Interviewer: The target is the protein-export chaperone SecB from Bacteroidia: MEEQDKLESGFQINNMILLESSFKRINNVSFGDNIGNDLSINVDVNVKDKTIIVAEEVSVVQKFQETEQVNIKVKMVGIFDVIGNSTITDLNEFGRVNGAAIIFPYIREHITNLSLKGGIGPILLPPVNFTKLKQE

The starting design is a 90-residue minibinder: HEYSPAELARIRKRAFDRIVLNSRALRATREILAEDPGNEILQVAVEVLKRLLSQAVAELLAAGGNTDGLEEEPDGIYTHSRYGLEEKLN

The two are predicted to dock like this:
Amino acid sequence: MEEQDKLESGFQINNMILLESSFKRINNVSFGDNIGNDLSINVDVNVKDKTIIVAEEVSVVQKFQETEQVNIKVKMVGIFDVIGNSTITDLNEFGRVNGAAIIFPYIREHITNLSLKGGIGPILLPPVNFTKLKQE
Amino acid sequence: HEYSPAELARIRKRAFDRIVLNSRALRATREILAEDPGNEILQVAVEVLKRLLSQAVAELLAAGGNTDGLEEEPDGIYTHSRYGLEEKLN
């Protein structure tokens, strides 16, 4: 407890939970320059008292010449608590930005893992600035 | 020197602090869920918090603590009461 206070952030992570993990591909996946990955991110935040629950869903649809060939969806939930005399005043905004940013690398790794196992090569999600994300 | 009295006291304090915190989180999550009872995300959060709470109680007991100051709920989990805390913070 005392040693962790020197690295403190005003909150702690109680747990992170994988709620949904899906990967689908067609039999004949095409390779080449005409492949695009469409990324969408949805963040849902619930706050009561000092508890923040953040659900983050990331979907990747890979298209070859406008035809979908890979569909990935991963949803994770983080449970966070404000601790001590934290100065965090907008817990919904904190969850939407800081909570989502904490969850995202876990989803990124999971999607890369799914795509590798699916034999389509690694899909590596780009960095995302959640202060600029307004979807939801 | 893993089990000095000072080390056991720190473990008990850490476990108790987690019991308090997880009890608060569980109560808050149940209140949100009551307003949206079909929410599967919140249903899972409740179950996870119950497990974390049970783990913290087991850690407290393993370090020589007891359940004084905790309330046993009908489903057998122990929680920390916070009567008046929320009212005084508002």
């Amino acid at each position: 407890m005392e040693e962790q206070d020197k690295l403190e952030s005003g909150f702690q992570i109680n747990n992170m939970i994988l709620l949904e993990s899906s990967f689908k591909r067609i039999n004949n996946v095409s390779f080449g320059d005409n492949i695009g990955n469409d990324l969408s991110i949805n963040v849902d935040v619930n706050v009561k008292d000092k508890t923040i629950i953040v659900a983050e869903e990331v979907s990747v649809v890979q298209k070859f010449q406008e035809t979908e060939q890979v569909n990935i969806k991963v949803k994770m939930v983080g449970i966070f608590d404000v601790i001590g005399n934290s100065t965090i005043t907008d817990l919904n905004e904190f969850g939407r930005v800081n909570g989502a940013a904490i969850i995202f690398p876990y989803i990124r790794e999971h999607i890369t893992n799914l795509s590798l196992k699916g034999g389509i090569g690694p899909i590596l999600l780009p960095p995302v600035n959640f202060t600029k994300l307004k979807q939801e | 020197h893993e089990y000095s009295p000072a080390e056991l006291a720190r473990i008990r304090k850490r476990a108790f602090d987690r019991i308090v915190l997880n009890s608060r989180a569980l109560r808050a999550t149940r209140e949100i869920l009551a307003e949206d009872p079909g929410n599967e995300i919140l249903q899972v959060a409740v179950e996870v918090l119950k497990r974390l709470l049970s783990q913290a109680v087991a850690e407290l007991l393993a370090a020589g603590g007891n359940t004084d100051g905790l309330e046993e709920e009908p489903d057998g989990i122990y929680t920390h009461s916070r009567y008046g805390l929320e009212e005084k913070l508002n």

Where do they meet?

Designer: Two binder helices lie across SecB's strands. The target offers a hydrophobic patch including Ile17, Leu19, Ile53, Val77 and Ile79, bordered by polar Asn14 and Asn15 and charged Lys48, Asp49 and Lys50. All structures and binding outcomes here are computer predictions, not measurements.

Interviewer: The starting design is our incumbent, the one to beat. What does the binder replacement Arg24Ile do?

Designer: It is predicted to destabilize the complex. Arg24, in the first helix, rests against target Lys50 and hydrogen-bonds to the backbone of target Val82. The candidate has no reliable pose, but isoleucine's side chain cannot supply that bond.

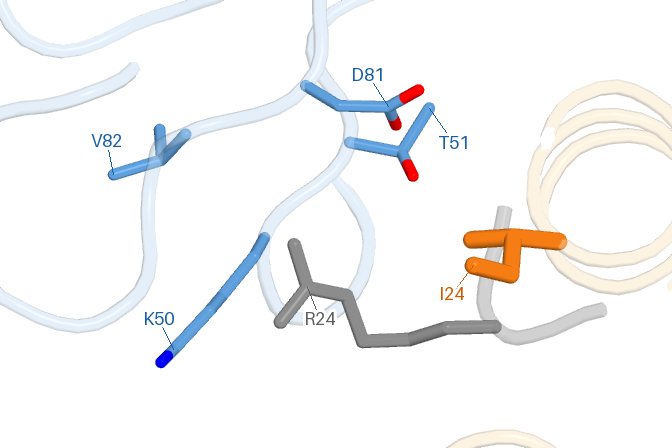
Arg24Ile, with the old side chain gray, the new one orange, and target residues including Lys50 and Val82 blue. Throughout, dashed lines are the polar contacts of just the one model drawn; the text counts only contacts that most of the models share.

Interviewer: And Arg24Tyr?

Designer: The predicted effect is negative too, with the binding arrangement uncertain. Arginine's flexible reach to the target backbone may outweigh the cost of a like charge nearby.

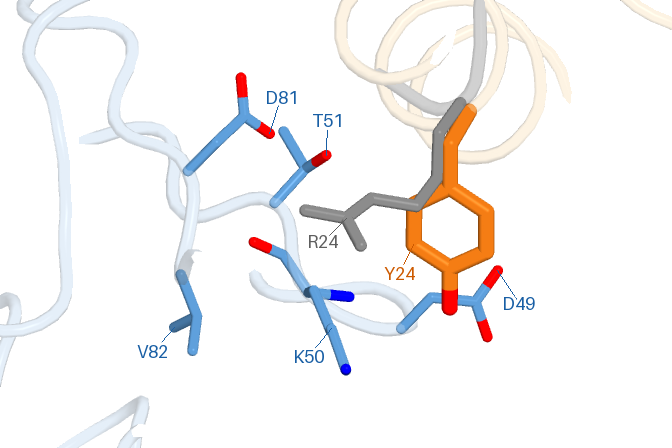
Arg24Tyr, overlaid on the incumbent's pose, near target Lys50 and Val82.

Interviewer: What about Ala28Gly, a turn further along?

Designer: It is computed to be unfavorable. Ala28 touches target Lys48. Glycine's placement is unclear, but it removes the contacting methyl group and may loosen the helix.

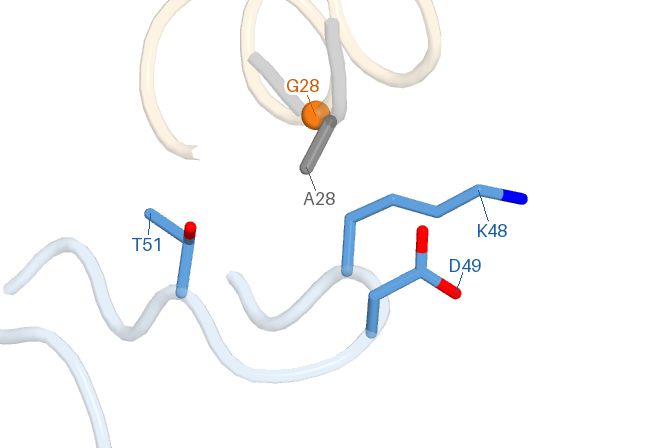
Ala28Gly beside target Lys48, Asp49 and Thr51.

Interviewer: How does Glu31Trp fare?

Designer: The prediction is negative. Glu31, though close to target Asp49, forms a salt bridge with target Lys48. No dependable pose emerges for tryptophan, and losing the charge pair is a plausible cause.

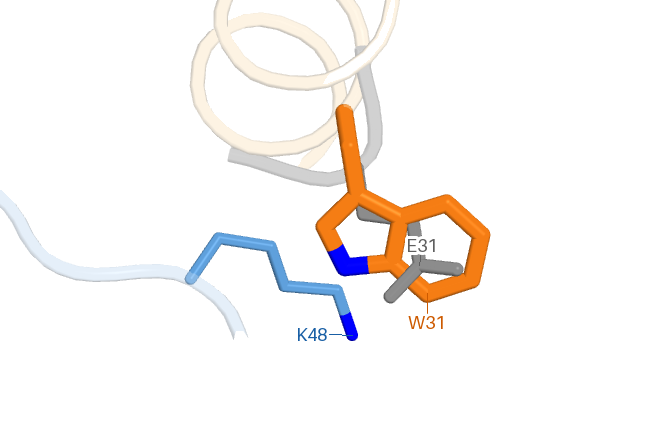
Glu31Trp beside target Lys48.

Interviewer: In the second helix, what does Leu49Asp do?

Designer: It is predicted to destabilize the complex severely. Leu49 lies against target Ile79. Aspartate's contacts are uncertain, but stripping water from a charge to set it on a hydrophobic surface is usually costly.

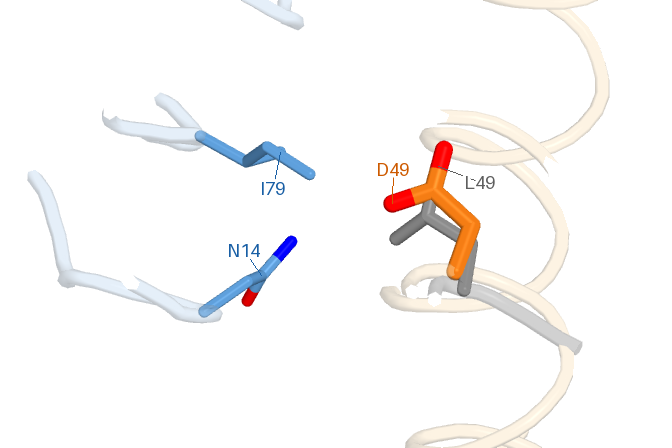
Leu49Asp, overlaid on the incumbent's pose, near target Asn14 and Ile79.

Interviewer: And Ile32Phe, in the first helix?

Designer: That is computed to be strongly unfavorable. Ile32 fits along target Asn46, Val47 and Lys48. A rigid ring may be the wrong shape there, though the modelled complex is too uncertain to show it.

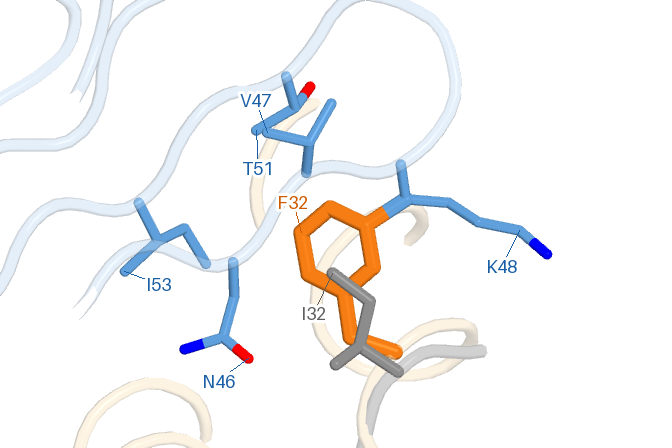
Ile32Phe beside target Asn46, Val47 and Lys48.

Interviewer: What happens with Leu42Gln?

Designer: Its predicted effect is negative. Leu42, on the second helix, covers target Ile53. Glutamine cannot be placed with confidence, and its amide is probably a poorer partner for that nonpolar side chain.

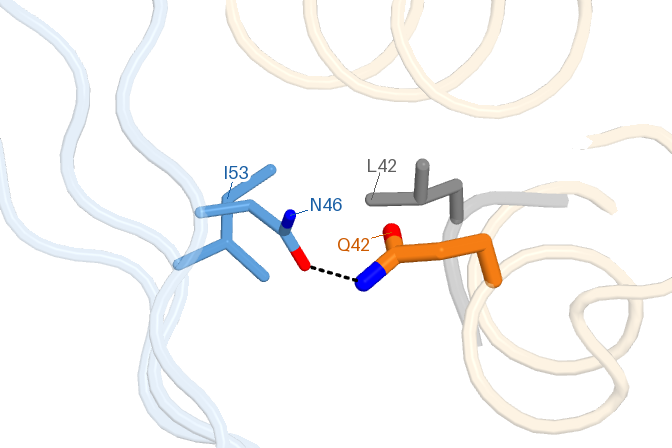
Leu42Gln near target Asn46 and Ile53.

Interviewer: How about Thr29Leu?

Designer: The predicted effect is neutral, so the incumbent stays. Either residue reaches target Ile53 from the first helix, but the binder shifts. Its Leu21 backbone and Asn22 gain hydrogen bonds to target Asn14 and Asn15 respectively, while Leu21 leaves target Gln12 and Asp81. These and other changes may cancel out.

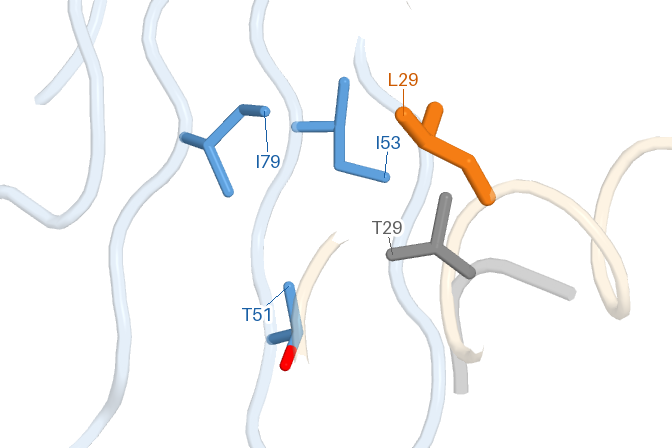
Thr29Leu near target Thr51, Ile53 and Ile79.

Interviewer: What does Ala28Arg give?

Designer: A large predicted destabilization, without a trustworthy pose. Where alanine sits against target Lys48, arginine would add bulk and like charge. Together with the glycine candidate, this suggests a preference for a small, helix-friendly residue.

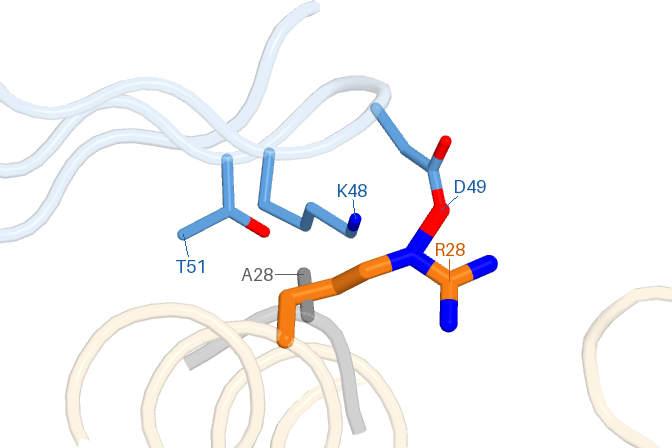
Ala28Arg beside target Lys48 and Asp49.

Interviewer: And Ala45Tyr?

Designer: It is computed to be highly unfavorable. Ala45 brings the second helix close to target Ile79. The new geometry is unresolved, but there is probably no room for tyrosine.

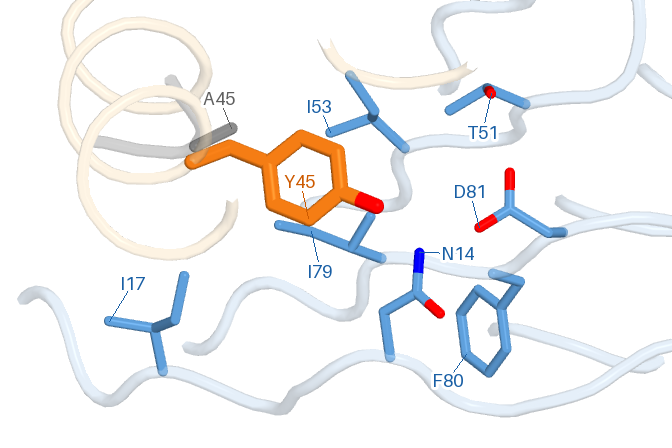
Ala45Tyr, overlaid on the incumbent's pose, among target Ile17, Ile53 and Ile79.

Interviewer: How does Thr29Trp compare with the incumbent?

Designer: It is predicted to destabilize the complex, leaving the pose in doubt. Threonine and leucine both fit against target Ile53, so tryptophan may exceed the available space.

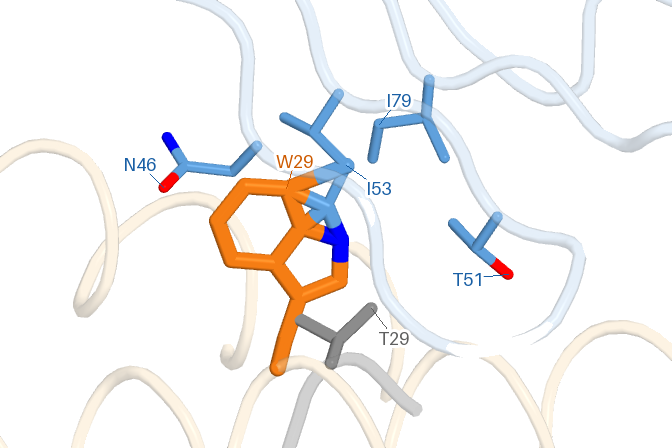
Thr29Trp near target Thr51, Ile53 and Ile79.

Interviewer: What about Ile41Ala?

Designer: The predicted effect is strongly positive, and this candidate becomes the incumbent. Ile41, early in the second helix, touches target Ala55 and Val77. Alanine keeps only the latter contact, while binder Asn22 gains a hydrogen bond to target Asn14. The smaller side chain may let the helices settle better onto the strands.

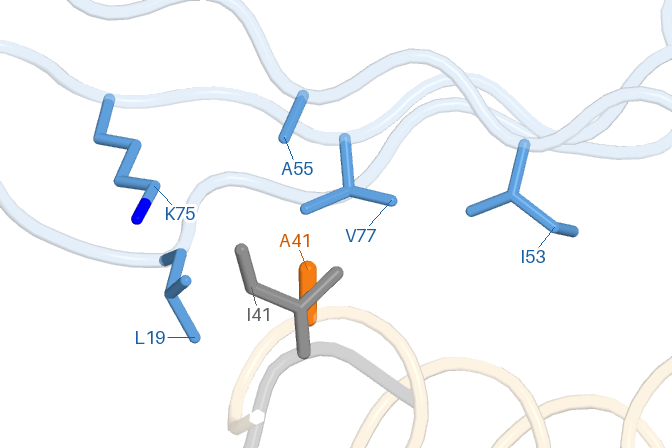
Ile41Ala near target Ala55 and Val77.

Interviewer: With Ala41 carried forward, what does Leu21Ala do?

Designer: It is predicted to destabilize the complex greatly. Leu21, in the first helix, leans on target Gln12 and Asp81, whereas alanine only grazes that aspartate. Leucine's length seems necessary to cover this edge of the site.

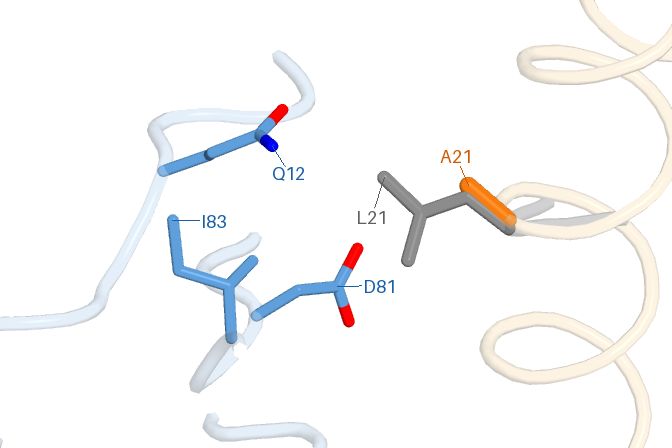
Leu21Ala near target Gln12, Asp81 and Ile83.

Interviewer: And next door, Asn22Leu?

Designer: That replacement is computed to be unfavorable. Leucine still touches target Asn14 but gives up asparagine's hydrogen bond to it, suggesting that polar pairing matters more here than contact alone.

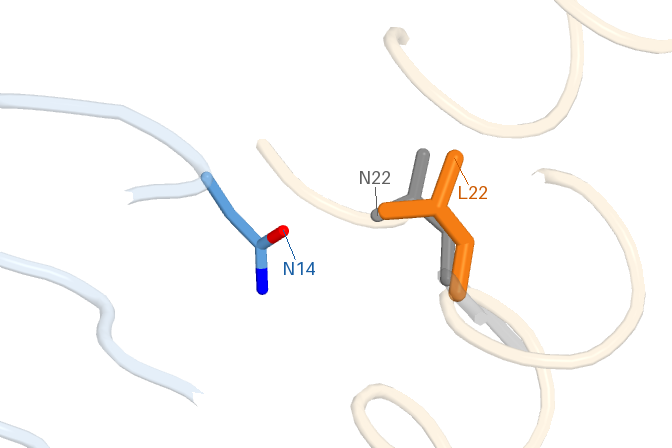
Asn22Leu beside target Asn14.

Interviewer: What comes of Lys13Arg?

Designer: Predicted stability is essentially unchanged, and the incumbent stands. Neither side chain makes a consistent target contact from this part of the first helix.

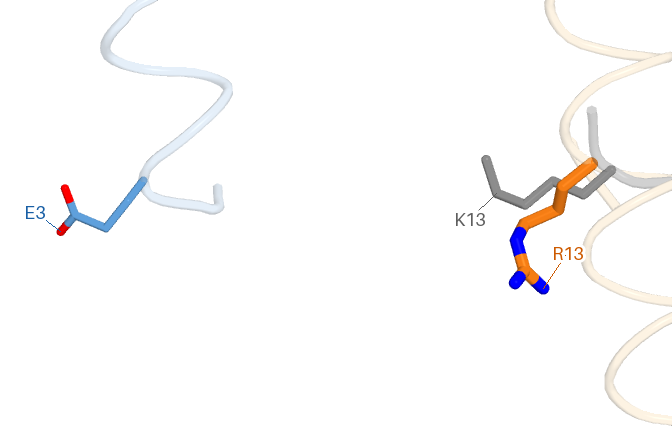
Lys13Arg, shown with target Glu3.

Interviewer: How does Val48Phe fare?

Designer: The predicted effect is strongly negative. Both residues meet target Asn15 and Ile17 from the second helix, so the contacts alone do not explain it. Crowding by the ring is one possibility.

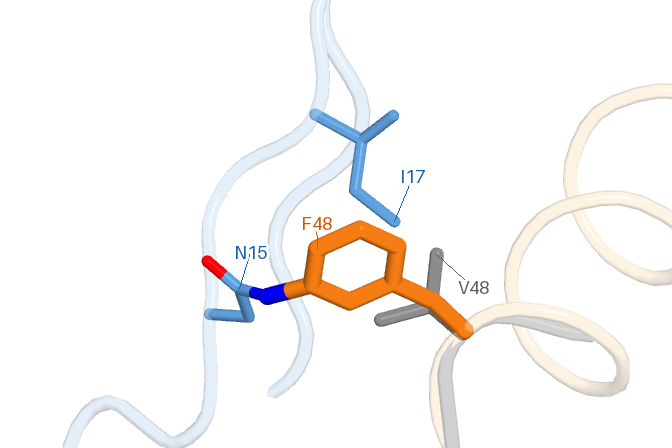
Val48Phe beside target Asn15 and Ile17.

Interviewer: And Leu52Gln?

Designer: It is predicted to stabilize the complex and is kept in the new incumbent. Leu52, on the second helix, only brushes target Asn14 and Asn15, while glutamine hydrogen-bonds to both. Binder Leu21 also picks up contact with target Ile83. An amide, able to donate and accept hydrogen bonds, probably suits this polar border better.

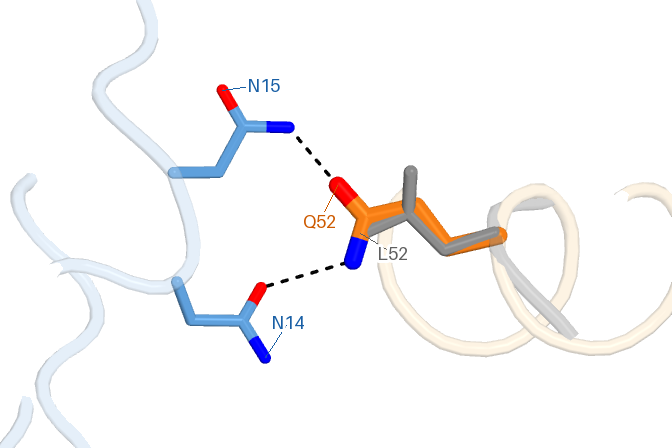
Leu52Gln beside target Asn14 and Asn15.

Interviewer: Which design ranks highest overall?

Designer: Ile41Ala/Leu52Gln, computed to be far more favorable than the start, with a confidently modelled interface. Its sequence is: HEYSPAELARIRKRAFDRIVLNSRALRATREILAEDPGNEALQVAVEVLKRQLSQAVAELLAAGGNTDGLEEEPDGIYTHSRYGLEEKLN

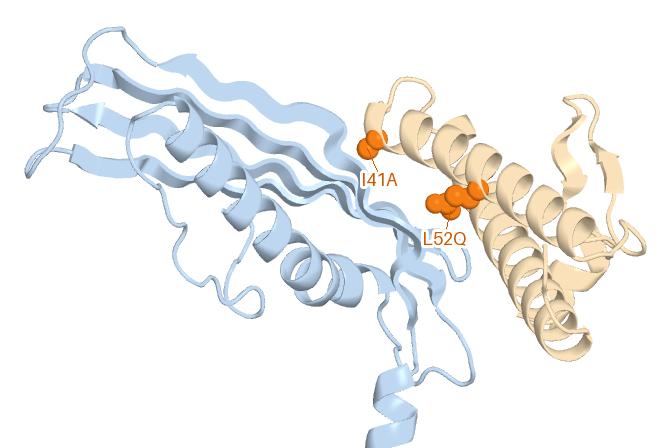
The whole complex, with SecB pale blue, the binder pale orange, and binder Ala41 and Gln52 as orange spheres.

Interviewer: So what does this target want from a binder?

Designer: The predictions favor a close-fitting nonpolar center: binder Ala41 against target Val77, Leu42 against target Ile53, Ala45 and Leu49 against target Ile79, and Val48 against target Ile17. Binder Leu21 and Ile32 extend the packing, alanine suits position 28, and position 29 accepts threonine or leucine.

Around that center they favor matched polar groups: amides at binder positions 22 and 52 for the target's asparagines, Glu31 for target Lys48, and Arg24 for the backbone of target Val82. They disfavor aromatic bulk at binder positions 29, 32, 45 and 48, glycine or arginine at 28, shortening Leu21, and putting polar or charged groups in place of Leu42 or Leu49.